User: The target is an SMI1/KNR4 family protein from Pseudoalteromonas.

Target sequence: MKNVNELINYLIEKNSEEQTHFGEGFFLTPISLDEVKAFSAYFTKAFKFQPPSEFLDLLKISNGFSINGLNLYSAKEQNEPYYLAGIIEANQEFHVEESLRNFVAFCDESSSRVVYHLEVNQFQIVDSFTWEELESFPTLTLAISSLLKTANIFE

Starting minibinder: SAKLFLFLLQKQEEKLKGLIEQYIDSGADPSMIEYEQSNLAAAQEYIEEYKPKVAAEEAAEAQ

Predicted complex (target, then binder):
């Protein structure tokens, strides 16, 4: 997927397939306009940069999701209908480890994570265990798209 | 901190064990199971690497 609209259309298609085959999709309630404002302020305070517009566009379709070991973090941690880490809470946990404070993670699956590197100012796919850089991208959409192509989530 | 990295690795190990069990129970494609089994093996190798680092860290703190 080259842009967030193509990624959104892909995810909508996959959610519809899950709903057809298993009776239930993986999408969560979209973030509301009031929640977007509160979240953006909190994110900017926590990480010293504004949430990427592509991430907000994804949250407006589904406020995060979890499917087959792939997690897109939500604006806020939740337990219903299933447990999903919020992006602020997840990264605050990672940042207890000093060597991880240069990263803001957006998405993970079993072997890799999509992160933003605060010093290099690039999105990256990193190894999920060591956080070593595997590949870099100019946009969140390109990083998530590359992760989805290599991960065996929907096959 | 070695302790924190070991904790994060152990959380991933439990997630991967859960995924593998779910896939086996649901009859998932063998390639999905093999993928997660390789990830579990990697997690377990890192866990073993970090155990002596944690022991050294704890010994230093006790002094």
């Amino acid at each position: 997927m080259k842009n967030v609209n193509e990624l959104i259309n892909y995810l909508i298609e996959k959610n519809s397939e899950e709903q057809t085959h298993f009776g239930e999709g993986f999408f969560l309630t979209p973030i509301s306009l009031d929640e977007v404002k509160a979240f953006s302020a909190y994110f900017t305070k926590a990480f010293k940069f504004q949430p990427p517009s592509e991430f907000l566009d994804l949250l407006k379709i589904s406020n995060g999701f979890s499917i087959n070991g792939l997690n897109l973090y939500s604006a806020k941690e939740q337990n219903e209908p299933y447990y999903l880490a919020g992006i602020i809470e997840a990264n605050q946990e990672f940042h207890v480890e000093e060597s991880l404070r240069n990263f803001v993670a957006f998405c993970d699956e079993s072997s890799s994570r999509v992160v933003y590197h605060l010093e290099v100012n690039q999105f990256q796919i990193v190894d999920s265990f060591t956080w070593e850089e595997l590949e870099s991208f100019p946009t969140l959409t390109l990083a998530i798209s590359s992760l989805l192509k290599t991960a065996n989530i929907f096959e | 901190s070695a302790k924190l990295f070991l904790f994060l690795l152990q959380k991933q190990e439990e997630k991967l064990k859960g995924l593998i069990e779910q896939y086996i129970d649901s009859g998932a494609d063998p390639s999905m199971i093999e993928y997660e089994q390789s990830n579990l093996a990697a997690a377990q190798e890192y866990i073993e690497e970090y155990k002596p680092k944690v022991a050294a860290e704890e010994a230093a703190e006790a002094q």

Model: Every structure and outcome here is a computed prediction, not a measurement.

User: Give a verdict on the binder replacements Leu16Arg and Leu19Ser together: tighter, looser, or the same predicted binding?

Model: Far looser, so the starting design remains the baseline. In binder helix 1, Leu16 rests against the target's Ser110 and Phe129, while Leu19 grazes its Gly69 and Ser110. The mutant has no reliable predicted placement. A long, charged arginine may fit poorly where leucine meets the aromatic ring, but Leu19Ser could also contribute.

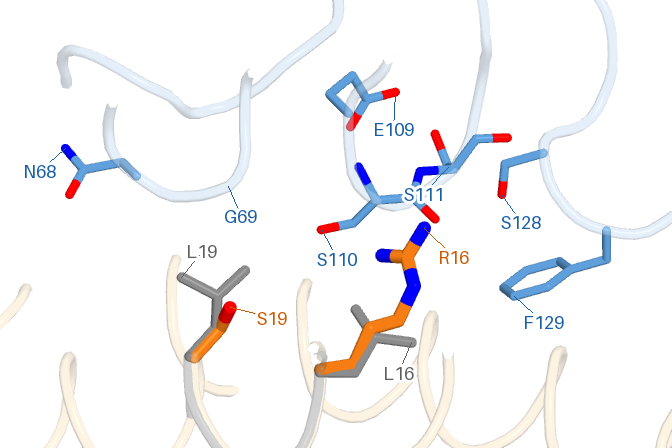
Leu16Arg and Leu19Ser overlaid on the baseline pose, with old side chains gray, new ones orange and target residues, including Gly69, Ser110 and Phe129, blue. These views use one predicted model apiece and draw its polar contacts as dashes; the text goes by what most predictions agree on, which may be fewer bonds.

User: Is the Tyr23Trp mutant predicted to outperform the baseline at binding?

Model: No, it underperforms badly. Tyr23, in helix 1, hydrogen-bonds to the backbone of target Asn68, and with tryptophan the binder cannot be placed with confidence. The site probably needs the tyrosine hydroxyl or lacks room for a larger ring.

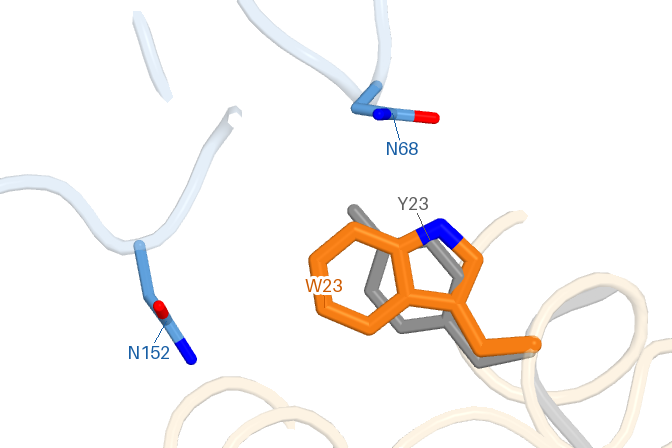
Tyr23Trp overlaid on the baseline pose near target Asn68 and Asn152.

User: For predicted binding, is Tyr35Leu an upgrade or a downgrade?

Model: A large downgrade. From helix 2, Tyr35 hydrogen-bonds to target Glu109 and Ser111. The mutant's pose is uncertain, but a purely nonpolar side chain plausibly suits this polar patch poorly.

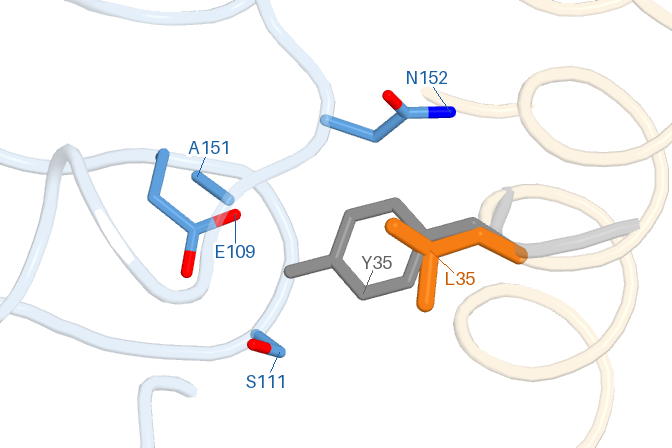
Tyr35Leu overlaid on the baseline pose near target Glu109 and Ser111.

User: What is the verdict on Gln12Trp with Ser31Leu?

Model: Much looser predicted binding. Gln12, in helix 1, hydrogen-bonds to target Arg113 and Ser128 and lies against Phe129, whereas binder Ser31, in helix 2, makes no consistent contact. No dependable pose emerges. Bulky tryptophan disrupting those hydrogen bonds is the likelier cause, though neither replacement is tested alone.

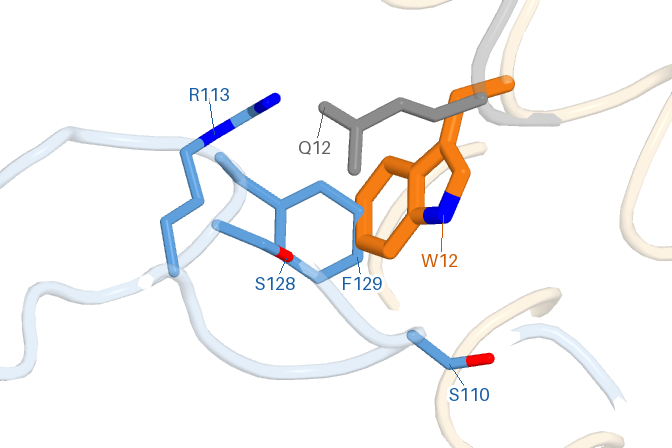
Gln12Trp overlaid on the baseline pose near target Arg113, Ser128 and Phe129.

User: Does Leu19Arg with Gln22Met outperform the baseline?

Model: No, it is predicted to bind far more weakly. Both positions are in helix 1, where Leu19 only brushes target Gly69 and Ser110 and Gln22 has no stable target partner. Such sparse contacts do not explain the loss, and the mutant gives no trustworthy pose to inspect.

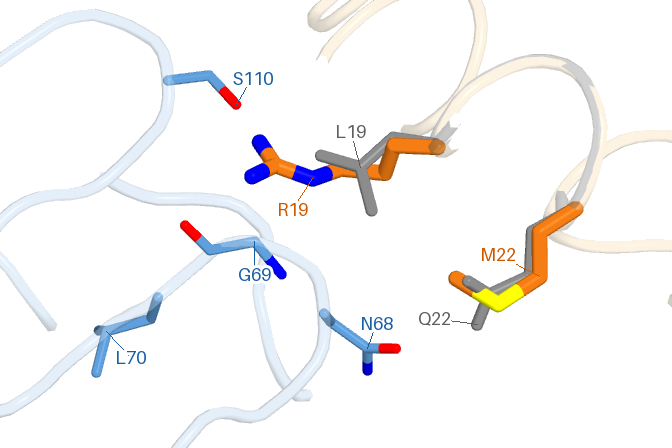
Leu19Arg and Gln22Met overlaid on the baseline pose near target Asn68, Gly69 and Ser110.

User: Is Gln12Asp with Leu19Tyr an upgrade or a downgrade?

Model: A steep predicted downgrade, again with no clear placement. Aspartate could attract target Arg113, but it is shorter than glutamine and lacks its hydrogen-bond donor. Tyrosine might also crowd target Gly69 and Ser110. The two effects cannot be separated.

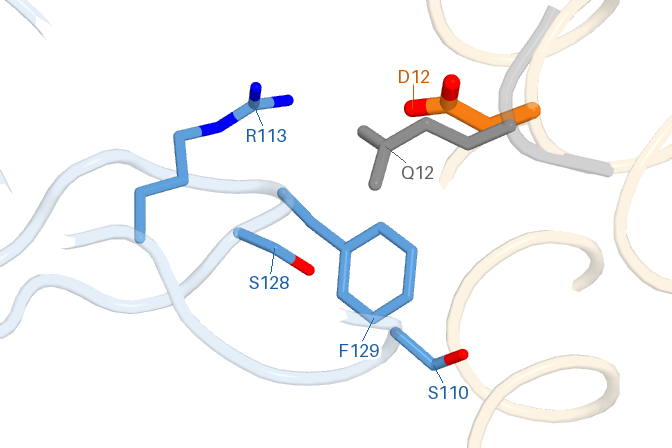
Gln12Asp overlaid on the baseline pose near target Arg113, Ser128 and Phe129.

User: Give a verdict on Phe5His with Ala42Arg: tighter, looser, or the same?

Model: Tighter in the prediction, and this mutant becomes the baseline. In helix 1, Phe5 lies against target Glu97 and Leu100, while His5 instead hydrogen-bonds to the backbone of target Phe129. In helix 2, Arg42 keeps alanine's contact with Phe129 and reaches target Asp127 to form a salt bridge. The binder also shifts, and its Gln12 gains a hydrogen bond to the backbone of target Ser110. The added polar pairing probably helps, but neither replacement can be credited separately.

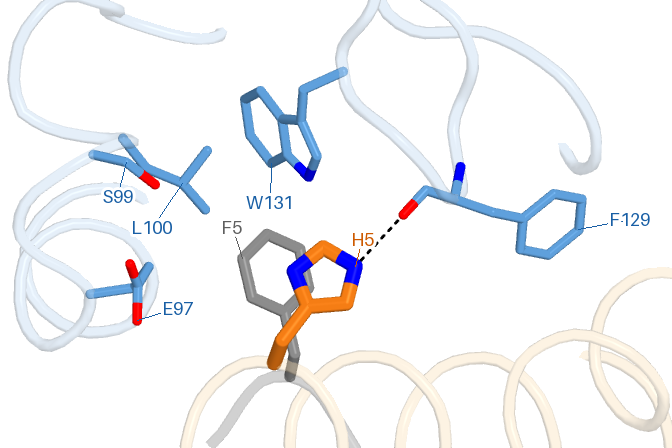
Phe5His with target Glu97, Leu100 and Phe129.

User: Does Leu16Ile outperform this baseline at predicted binding?

Model: Yes, it outperforms and is carried forward. Both side chains sit against target Ser110 and Phe129, so the contacts alone do not explain the gain. Isoleucine branches closer to the backbone and may fit that surface more snugly.

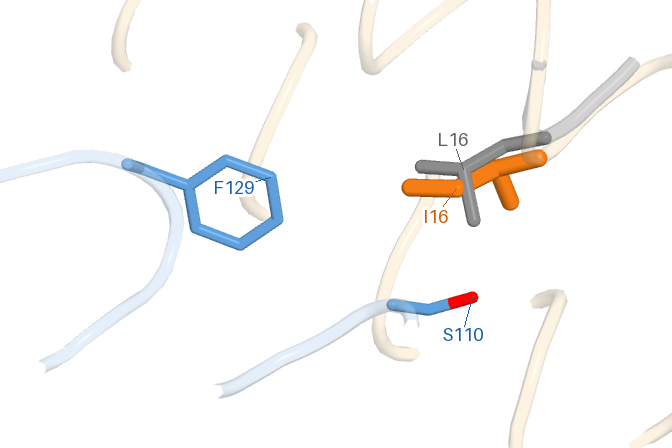
Leu16Ile with target Ser110 and Phe129.

User: Is Leu8Tyr with Tyr35Arg an upgrade or a downgrade?

Model: A large predicted downgrade, so neither is kept. Leu8, in helix 1, leans on target Phe94, whereas Tyr8 touches and hydrogen-bonds to target Glu93. Arg35 forms a salt bridge with target Glu109, keeps the hydrogen bond to Ser111 and meets Ala151. Among other shifts, binder Phe7 and Lys11 lose their packing against Glu93. Giving up the hydrophobic contact with Phe94 may outweigh the new polar bonds, although Arg35 could share the blame.

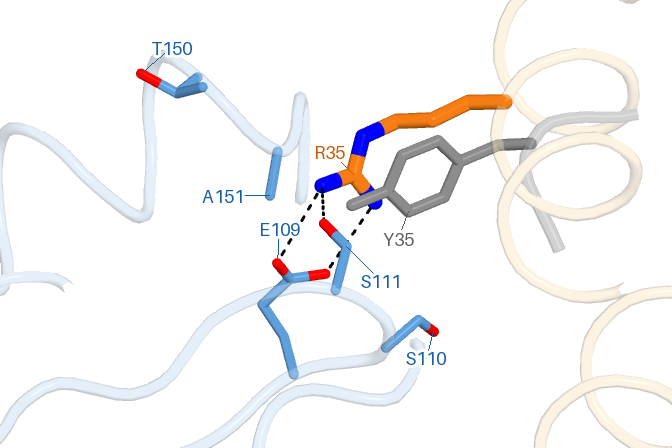
Tyr35Arg with target Glu109, Ser111 and Ala151.

User: Does Leu4Asp give tighter, looser, or the same binding?

Model: Tighter, as modelled, and Asp4 joins the baseline. Near the start of helix 1, either residue lies against target Val96 and Glu97. The differences appear elsewhere: binder His5 and Gln12 gain hydrogen bonds to target Glu97 and Arg113 respectively, and binder Leu8 meets target Glu93. Meanwhile, binder Ser1 loses its backbone hydrogen bond to Glu97, and Tyr23 its packing against target Asn68. Removing leucine's bulk may let the helix settle better.

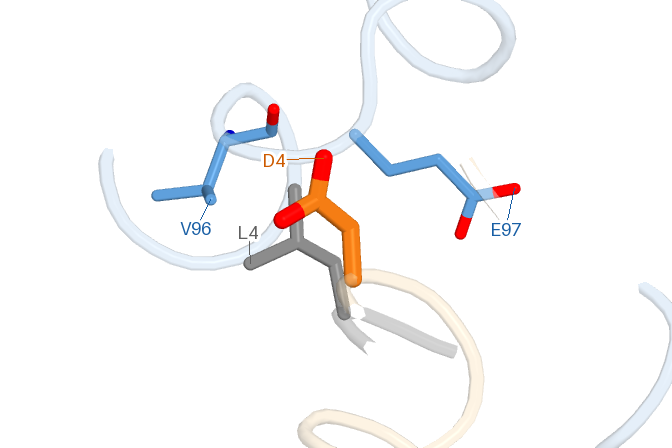
Leu4Asp with target Val96 and Glu97.

User: Does Glu36Arg outperform the baseline?

Model: No, its predicted binding is far weaker, and Glu36 stays. This helix 2 glutamate hydrogen-bonds to target Ser110 despite the nearby negative charge of target Glu109. Arginine might seem a natural partner for Glu109, but it bonds to the backbone of target Ala151 instead. Other contacts rearrange, with binder Tyr23 losing its hydrogen bond to the backbone of target Gly69. The Ser110 bond may be worth more than relief from charge repulsion.

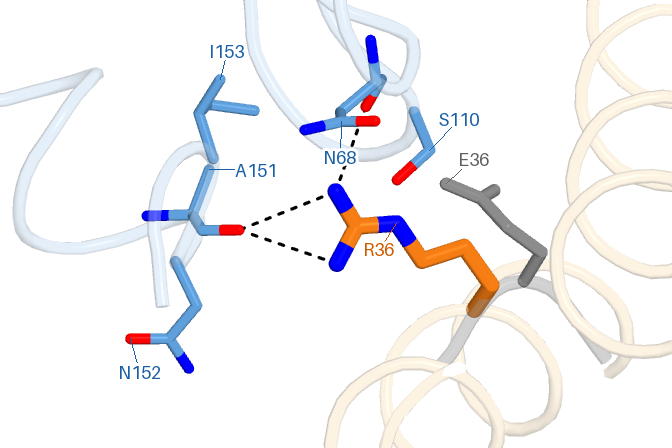
Glu36Arg with target Asn68, Ser110 and Ala151.

User: For predicted binding, is Asp4Gly an upgrade or a downgrade?

Model: Neither; it is a sideways move, and Asp4 stays. Glycine loses the contact with target Val96 and only skims Glu97. Binder Ser1 now hydrogen-bonds to Glu97, while His5 trades its bonds to target Glu97 and Phe129 for one to Ser99. This suggests that the earlier gain owes more to removing leucine than to adding a negative charge.

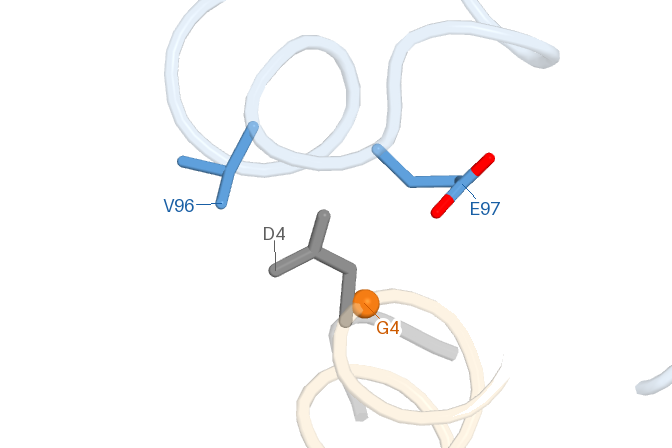
Asp4Gly with target Val96 and Glu97.

User: Give a verdict on Arg42Lys.

Model: About the same predicted binding, so Arg42 remains. Lysine still lies against target Phe129 but lacks the salt bridge to Asp127. That bridge therefore seems dispensable, a reason not to credit it for the gain from Phe5His with Ala42Arg.

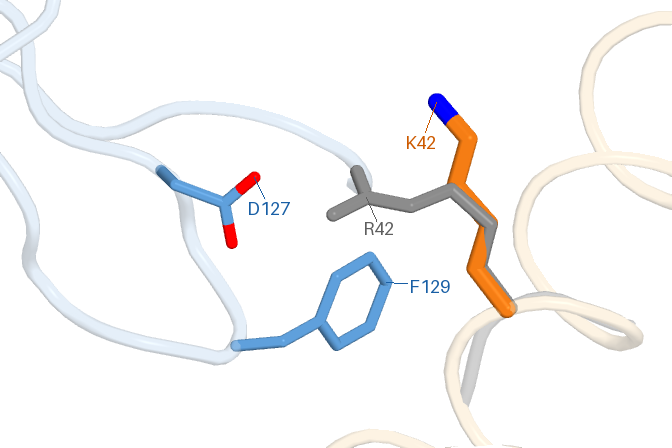
Arg42Lys with target Asp127 and Phe129.

User: Does Ser1Arg outperform the baseline?

Model: No, they are predicted to perform alike, and Ser1 is retained. In the loop at the binder's N-terminus, neither residue holds a lasting target contact, so the added charge apparently finds no partner.

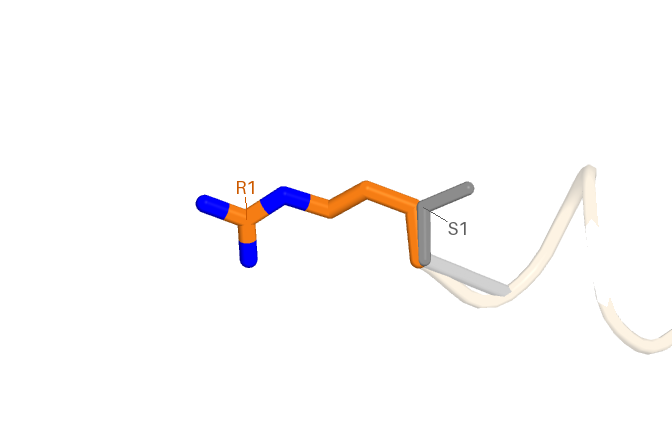
Ser1Arg, with no target residue close enough to be drawn.

User: Is Tyr35Lys an upgrade or a downgrade?

Model: Neither, by prediction, and Tyr35 stays. Lysine gives up the hydrogen bonds to target Glu109 and Ser111 and bonds to the backbone of target Ala151. Tyrosine's particular bonds thus look replaceable. Leucine may fare poorly here because its side chain offers no hydrogen bond at all, though that comparison uses an earlier baseline.

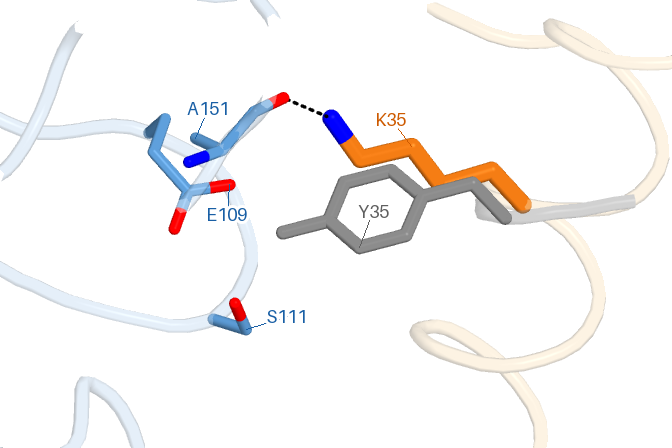
Tyr35Lys with target Glu109, Ser111 and Ala151.

User: Is binding expected to be tighter, looser, or the same with Phe7Ile?

Model: About the same, leaving the baseline unchanged. Phe7, in helix 1, rests on target Glu93, while isoleucine makes no regular contact. Binder Leu8 also loses Glu93, and binder Ser1 takes over from His5 in bonding to target Glu97. These contacts seem able to rearrange at little cost.

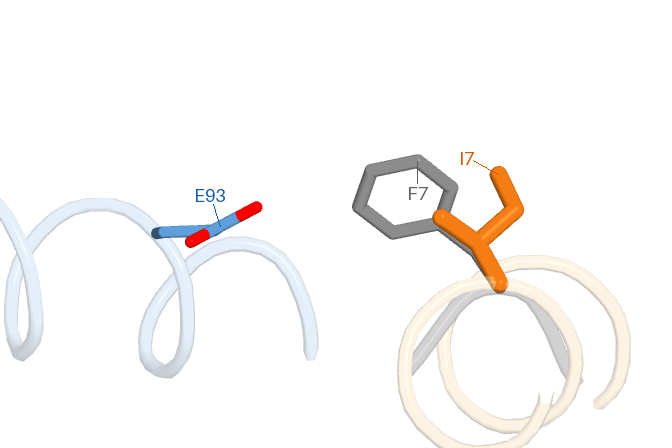
Phe7Ile with target Glu93.

User: Does Gln44Glu outperform the baseline?

Model: No, their computed binding is similar, and Gln44 is kept. Neither side chain engages the target from this helix 2 position, which probably explains why the charge matters little.

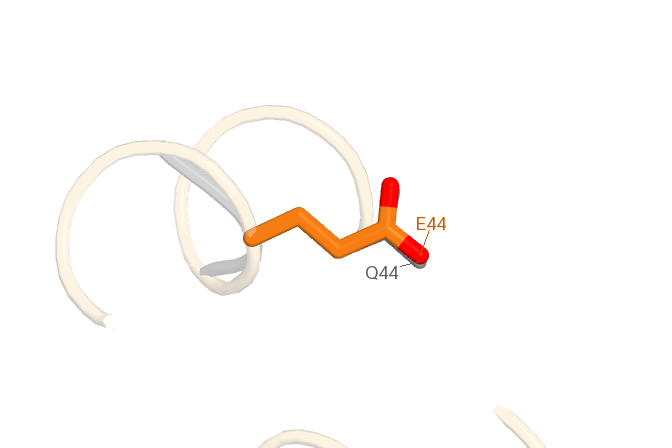
Gln44Glu, with no target residue near enough to be shown.

User: Which design is best overall?

Model: The one carrying Leu4Asp, Phe5His, Leu16Ile and Ala42Arg. It is predicted to bind far better than the start, with a confidently modelled interface.

Its sequence: SAKDHLFLLQKQEEKIKGLIEQYIDSGADPSMIEYEQSNLARAQEYIEEYKPKVAAEEAAEAQ

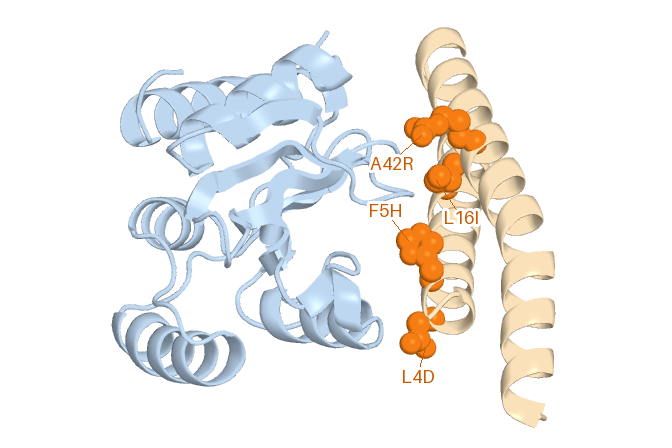
The whole complex, with the target pale blue, the binder pale orange and the side chains that differ from the start as orange spheres.

User: What does this target want from a binder?

Model: The predictions favor two helices that surround target Phe129, using binder Leu9, Gln12, Ile16, Arg42, Ala43 and Tyr46. Position 16 does better with isoleucine than leucine, and position 42 accepts arginine or lysine. Binder Leu8 adds a hydrophobic contact with target Phe94.

Around that core, the favored design uses polar side chains of suitable reach. Binder His5 bonds to target Glu97 and the Phe129 backbone, Gln12 to target Arg113 and the Ser110 backbone, Tyr23 to the target backbone at Asn68 and Gly69, and Glu36 to target Ser110. Binder Lys11 and Lys15 pair with target Glu93 and Asp108, though neither lysine is varied. Position 35 accepts tyrosine or lysine, position 4 takes a smaller residue such as aspartate or glycine, and positions 1, 7 and 44 tolerate the replacements tried.

The predictions argue against leucine at 4 or 35, tryptophan at 23 and arginine at 36. With less certainty, because these replacements come in pairs, they also disfavor tyrosine at 8, tryptophan or aspartate at 12, arginine at 16 or 35, and serine, arginine or tyrosine at 19.